Substitutions in a minibinder against dUTPase

The starting design was a 65-residue minibinder that sat with a helix, a loop and several strands against a patch of strands and loops on an animal deoxyuridine 5'-triphosphate nucleotidohydrolase (dUTPase). Every structure and binding outcome here was computed, with nothing measured in the lab.

Target sequence: MPCSEAALQPSPSKRQKGSAVGEPSARLRFTKLSKNACTPSKGSARAAGYDLYSAYDYVIPPMEKAVVKTDIQIALPAGCYGRVAPRSGLAAKHFIDVGAGVIDEDYRGNVGVVLFNFGKETFEVKKGDRIAQLICERIFYPELEEVQALDDTERGEGGFGSTGKN

Starting binder: ETAEERAARIFRRFRDGSQMLYDSETGRIYQLRRAEYDAATNRVTLTFEDEDGRRRVVTFPDLDQ

Computed backbone of the complex, before any changes:
């Protein structure tokens, strides 16, 4: 049937001027950039993050990487950055890790997932595979202040710093 | 479907995601240039090339359902 978009008027959104940005609940807004995109999903209501899905096929030889496109754009809630975190199954079974996992609050590009293959066999990503999770983390944006000395704490330098190798 | 038609379909699957390979020792970036399908072995071969025409080849079984 003929296009009706020319007859449609967008409803005016109610915005509060001059007051605090009201966010009655945080929302992660998203759009799909192609028909290949899958809606991010949670495994449960209290899951830390939303699953991200590959929009395309990729092949990752040993010791190589791929930047896996999700074909999702996002708008993170104010005061958050997006952390792209690994799925434990990929690491445990296939030696796949996620790199470069920080999405700044104002990023509007295609959300990409960097996958490293630390295994000995070529790993195939299929369109529609769950490849990572996206966690919205609230942070402060502090101003940087250089000082000549820091105050002491009870821990001081007393931590072991034995979190292992990175 | 012929082997050539299947290779063309496979090429599009990997081309659509802009698949690249990166050689960390040389810093070279290789872009997908060709796909081949061997019906006798059911294997896919992807050929990637850098700006200078150097090639990297990846072969794997076609698990397309």
């Amino acid at each position: 049937m003929p296009c009706s978009e020319a007859a449609l008027q967008p409803s005016p959104s109610k915005r509060q001027k001059g007051s605090a940005v009201g966010e009655p609940s945080a929302r992660l807004r998203f759009t799909k950039l192609s028909k290949n995109a899958c809606t991010p999903s949670k495994g449960s209501a209290r899951a830390a993050g939303y699953d991200l899905y590959s929009a395309y096929d990729y092949v990752i030889p040993p010791m190589e990487k791929a930047v896996v496109k999700t074909d999702i754009q996002i708008a993170l809630p104010a005061g958050c950055y997006g952390r792209v975190a690994p799925r434990s199954g990929l690491a445990a079974k296939h030696f796949i890790d996620v790199g470069a996992g920080v999405i700044d609050e104002d990023y509007r590009g295609n959300v990409g997932v960097v996958l490293f293959n630390f295994g000995k066999e070529t790993f195939e990503v299929k369109k529609g595979d769950r490849i990572a999770q996206l966690i919205c983390e609230r942070i402060f944006y502090p101003e940087l202040e250089e000082v000549q000395a820091l105050d002491d704490t009870e821990r001081g330098e007393g931590g072991f710093g034995s979190t292992g190798k990175n | 479907e012929t082997a050539e038609e299947r290779a063309a379909r496979i090429f599009r699957r990997f081309r659509d995601g802009s698949q690249m390979l990166y050689d960390s020792e040389t810093g070279r970036i290789y872009q997908l240039r060709r796909a081949e399908y061997d019906a006798a072995t059911n294997r896919v071969t992807l050929t990637f090339e850098d700006e200078d025409g150097r090639r990297r080849v990846v072969t794997f079984p076609d698990l397309d359902q």

Binder residues F14, Q19, F48, V58 and F60 gathered around target V59, while binder L21 and V58 rested on target P61. Binder R13 and R56 formed salt bridges with target D57 and E64, respectively. Each trial was built on the best design so far, the working design, and compared with it.

Trial 1 combined Y22H and F60D. The backbone of binder Y22 had hydrogen-bonded to target E64, and binder F60 had lain against target V59 and E124. The variant was predicted to bind far worse, and no reliable pose emerged. Aspartate at 60 would put a negative charge beside both a valine and a glutamate, a plausible cause, though Y22H may have contributed.

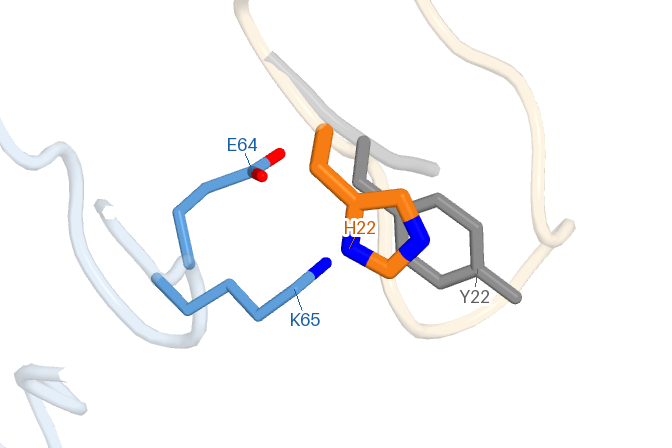
Y22H near target E64 and K65, laid onto the earlier pose, with the old side chain gray, the new one orange and target residues blue. Each close-up shows one of several predicted models, with close polar atoms joined by dashes; the text counts only contacts that most of the models share.

Trial 2 was F48N, replacing a ring on the binder's third strand that touched target V59. The computed result was a large loss in affinity. The complex could not be modelled with confidence, perhaps because a small, polar amide makes poor cover for a valine.

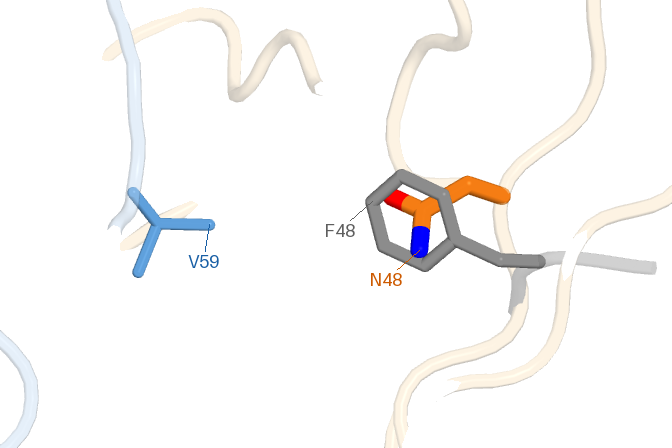
F48N beside target V59.

Trial 3 was R56N, at the fourth-strand arginine paired with target E64. Introduced into the working design, it produced a predicted loss in binding. The pose became uncertain. Asparagine is short and neutral, so it presumably could not replace the salt bridge.

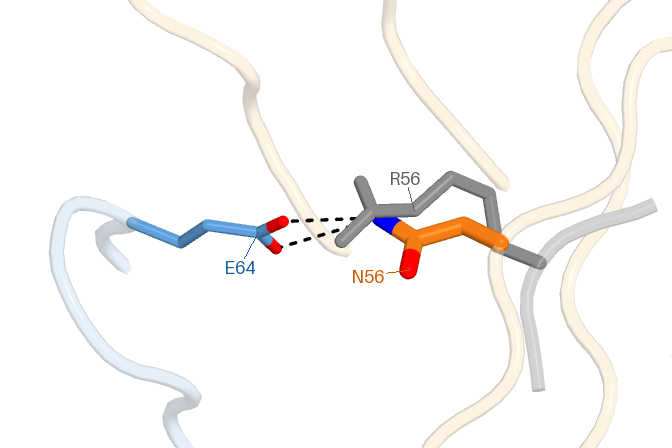
R56N beside target E64.

Trial 4 made F14M and D16P in the binder's helix, where F14 had touched target D57, Y58 and V59, and D16 had touched target Y56. With both made, the binder was expected to bind much worse. No dependable pose remained. Proline lacks a backbone NH and may have distorted the helix, but its effect could not be separated from the methionine's.

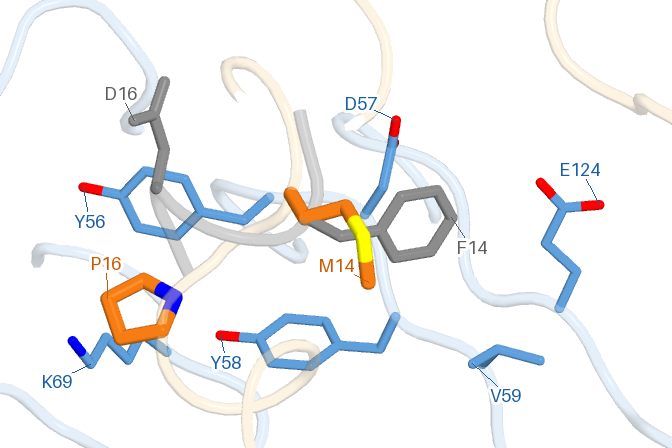
F14M and D16P, laid onto the earlier pose, near target Y56, D57, Y58 and V59.

Trial 5 was Q19Y. This loop glutamine had rested on target Y58 and V59 and hydrogen-bonded to the V59 backbone. The short version from the prediction: much worse binding. The variant had no convincing placement, possibly because a bulky, rigid ring could not reproduce the amide's hydrogen bond in that space.

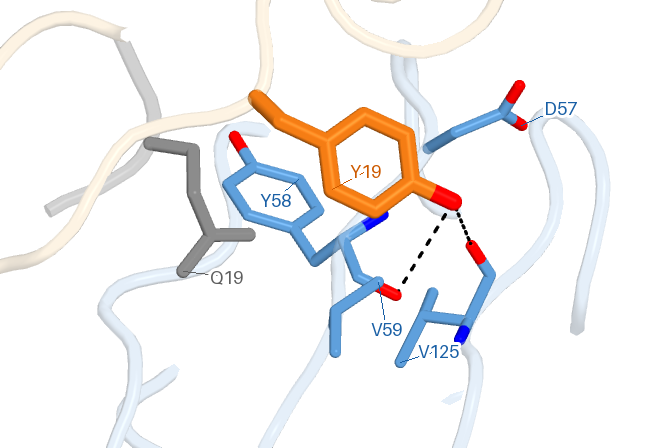
Q19Y among target D57, Y58, V59 and V125.

Trial 6 was L63R, in the binder's tail, where leucine only grazed target E124 and K126. The variant probably bound better, going by the prediction, and became the working design. R63 made a backbone hydrogen bond to target K126. A backbone bond does not require arginine, so the side chain may have helped indirectly, settling the tail against a charged surface.

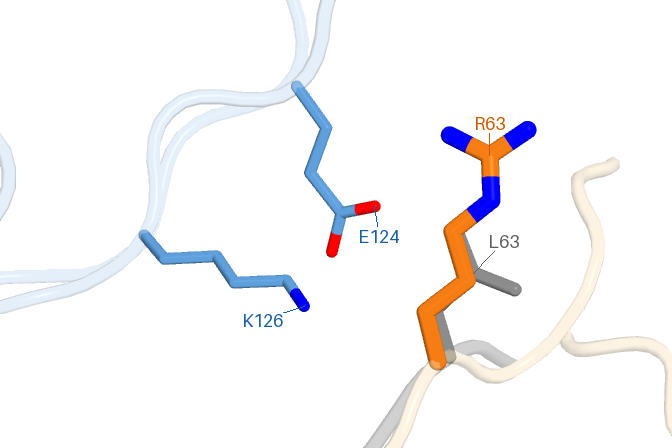
L63R beside target E124 and K126.

Trial 7 was L46A, trimming a third-strand leucine that by now touched target V59. The computed result was a steep drop in affinity. There was no trustworthy pose; alanine probably left a gap beside V59 or loosened the binder's own packing.

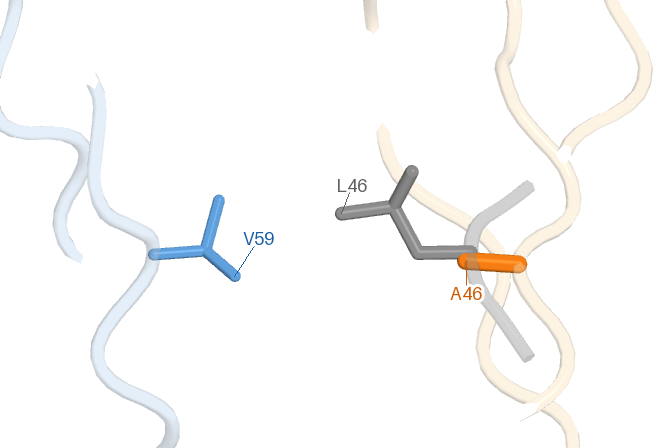
L46A, laid onto the earlier pose, beside target V59.

Trial 8 was Q65H, at the binder's C-terminus, which had no persistent contact with the target. It produced essentially no change in predicted binding and was not kept. Histidine found no lasting partner either, as might be expected at a loose chain end.

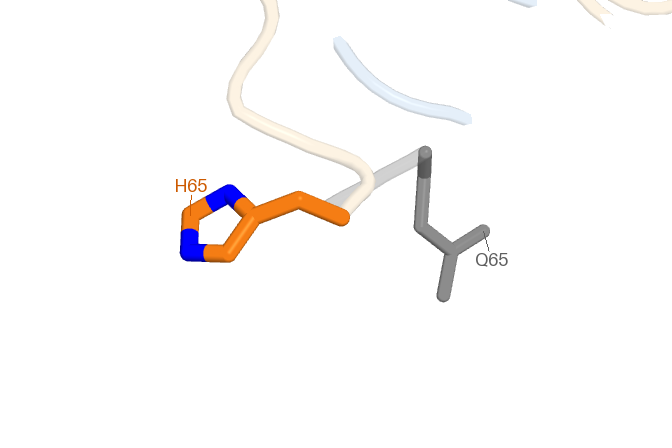
Q65H, with the old binder laid onto the new pose and no target residue near enough to draw.

Trial 9 paired F14L with S18E. Binder F14 had lain across target D57, Y58 and V59, and binder S18 had hydrogen-bonded to target K69. With these substitutions the binder was expected to bind far better, and both entered the working design. L14 kept the same neighbours, while E18 formed a salt bridge with K69. Elsewhere, binder F60 reached target T122, binder D62 came close to the like-charged target E124, and the backbone hydrogen bond of binder R63 moved from target K126 to E124. The new charge pair is an attractive explanation, but neither substitution was tried alone.

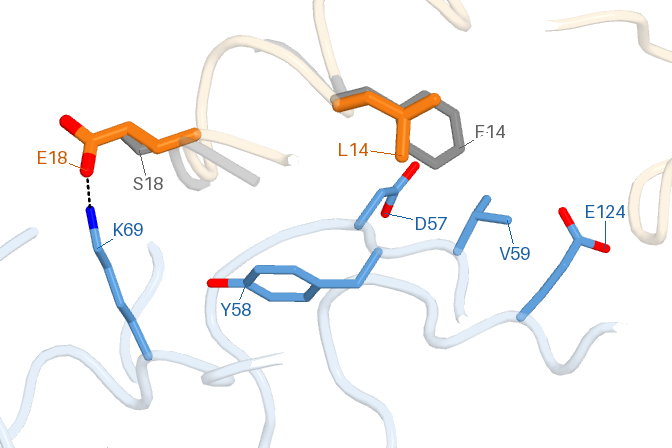
F14L and S18E with target D57, Y58, V59 and K69.

Trial 10 was R56K, again at the binder's salt bridge to target E64. In short, the prediction was about the same binding, so arginine stayed. Lysine preserved the bridge, suggesting that a long, positive side chain mattered more than which one it was.

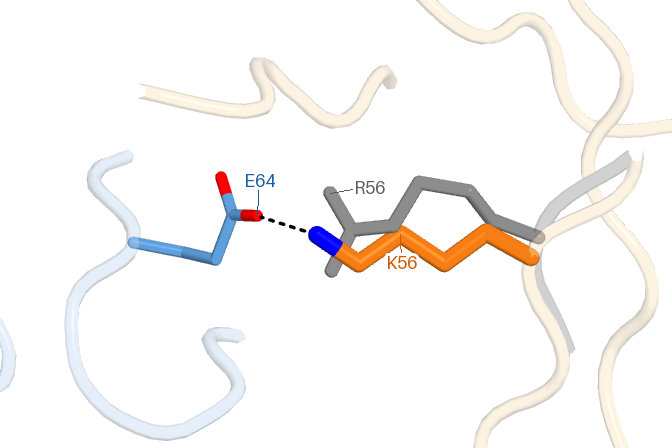
R56K beside target E64.

Trial 11 combined D16L and R56Q, changing the binder residues that met target Y56 and E64, respectively. The variant was modelled as binding far worse. L16 still touched Y56, but Q56 held no lasting contact. Losing the salt bridge fits the asparagine and lysine results, although D16L may have added to the damage.

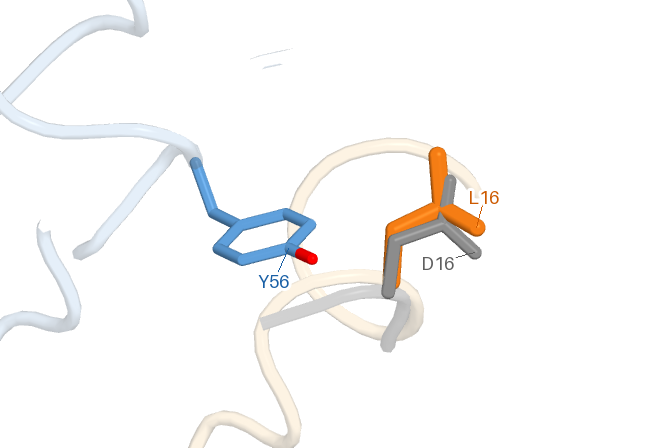
D16L beside target Y56.

Trial 12 was D62Q, at the binder aspartate lying near target E124. The computed result was a gain in affinity, and the substitution joined the working design. Q62 only brushed E124, and a salt bridge between binder D64 and target K126 disappeared. Relief from repulsion between neighbouring acids seems to have outweighed that loss.

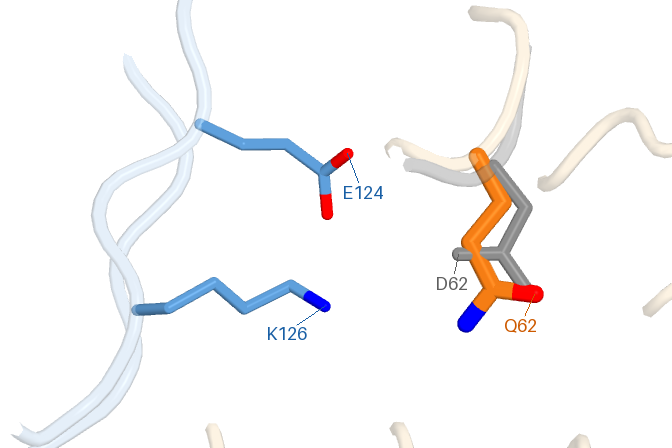
D62Q near target E124 and K126.

Trial 13 was L14V, shortening the helix residue that spanned target D57, Y58 and V59. It lowered predicted binding. V14 reached only D57, and new contacts from binder Q19, F48 and V58 to target Y58, V59 and T122, respectively, did not compensate. Valine was probably too short, and its branching also suits a helix less well.

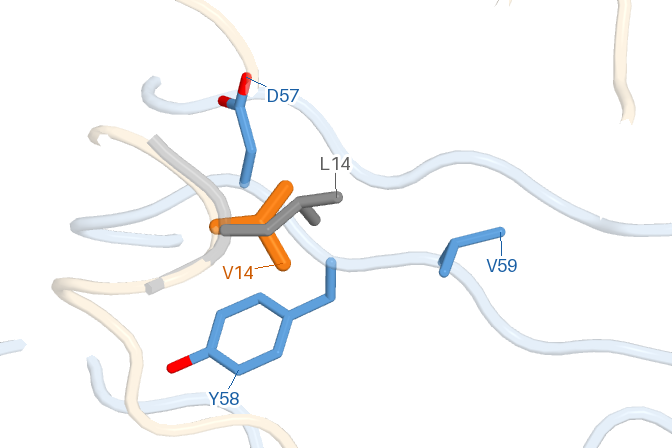
L14V with target D57, Y58 and V59.

Trial 14 made D16N and L46K, where the binder had touched target Y56 and V59, respectively. Binding was expected to be much worse with this pair. No reliable pose was found. A charge in the nonpolar cluster around V59 is the likelier culprit, given the sensitivity of L46 to alanine, but D16N was not tested separately.

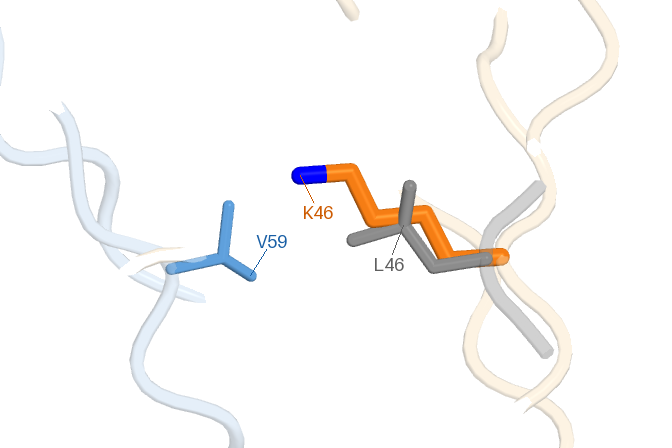
L46K, laid onto the earlier pose, beside target V59.

Trial 15 combined G17W and Q65E. Binder G17 had made glancing contact with target Y56, Y58 and K69, and binder Q65 with target K126. The short version: likely far worse binding, by the computation. The complex could not be placed confidently. Tryptophan may have crowded the site or strained the end of the helix, though a share for Q65E cannot be excluded.

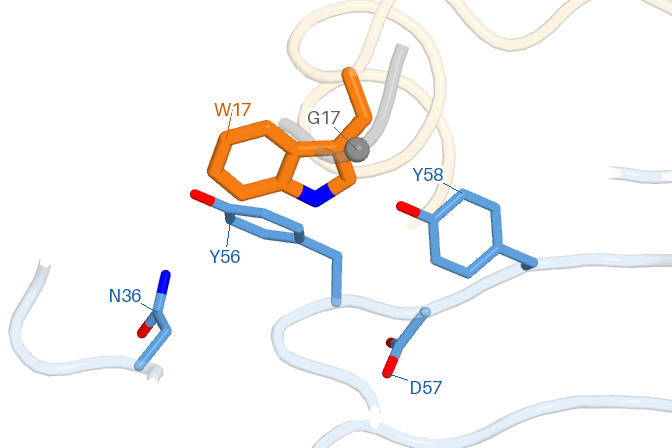
G17W near target N36, Y56, D57 and Y58.

Trial 16 was L14R, returning to the leucine over target D57, Y58 and V59. The variant was predicted to bind much worse and gave no dependable pose. Despite the nearby aspartate, this spot apparently called for nonpolar bulk rather than a partly buried charge.

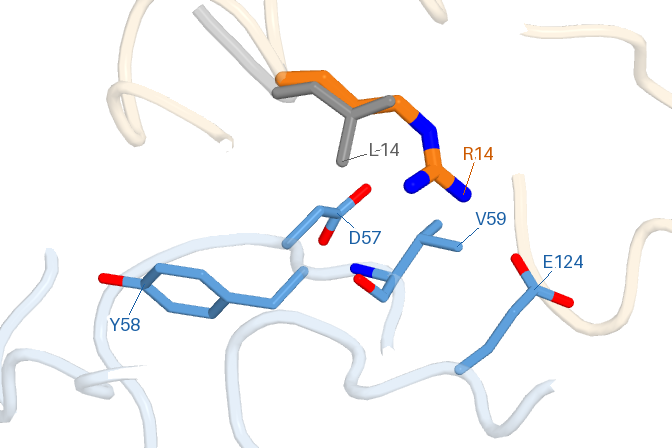
L14R, laid onto the earlier pose, near target D57, Y58, V59 and E124.

Trial 17 was L21Q, at the first-strand leucine resting on target P61. The computed result was a loss in affinity. Q21 still touched P61, so the contacts alone did not explain the drop; an amide may simply be a poorer match for proline's hydrocarbon ring.

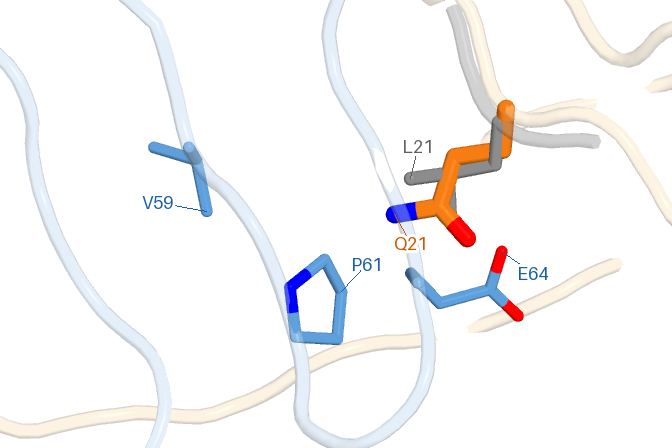
L21Q near target V59, P61 and E64.

The best design overall was the one from trial 12, carrying F14L, S18E, D62Q and L63R. It had a confidently modelled interface and was predicted to bind far better than the start. In that model, binder R63 lay against target E124 and K126, hydrogen-bonded with E124 and formed a salt bridge with target D129.

Final binder: ETAEERAARIFRRLRDGEQMLYDSETGRIYQLRRAEYDAATNRVTLTFEDEDGRRRVVTFPQRDQ

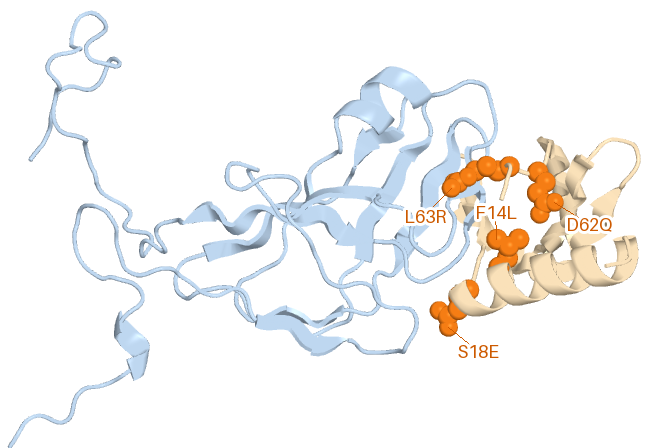
The final complex, with the target pale blue, the binder pale orange and side chains that differ from the start as orange spheres.

For this target, the predictions favored nonpolar cover over V59 and P61. That meant leucine or phenylalanine at binder position 14, leucine at 21 and 46, and phenylalanine at 48 and probably 60, with glutamine at 19 to hydrogen-bond to the target's V59 backbone. Around that centre they favored complementary charges: arginine or lysine at binder 56 for target E64, probably glutamate at 18 for target K69, and arginine at 63 near target E124 and D129, with neutral glutamine at 62. Binder R13 kept its bridge to target D57 but was never varied.

The predictions argued against small, polar or charged replacements in the nonpolar cluster, a ring at binder 19, a neutral residue at 56, and an acid at 62 beside target E124. Proline at binder 16 and tryptophan at 17 also looked risky, although each was seen only alongside another substitution.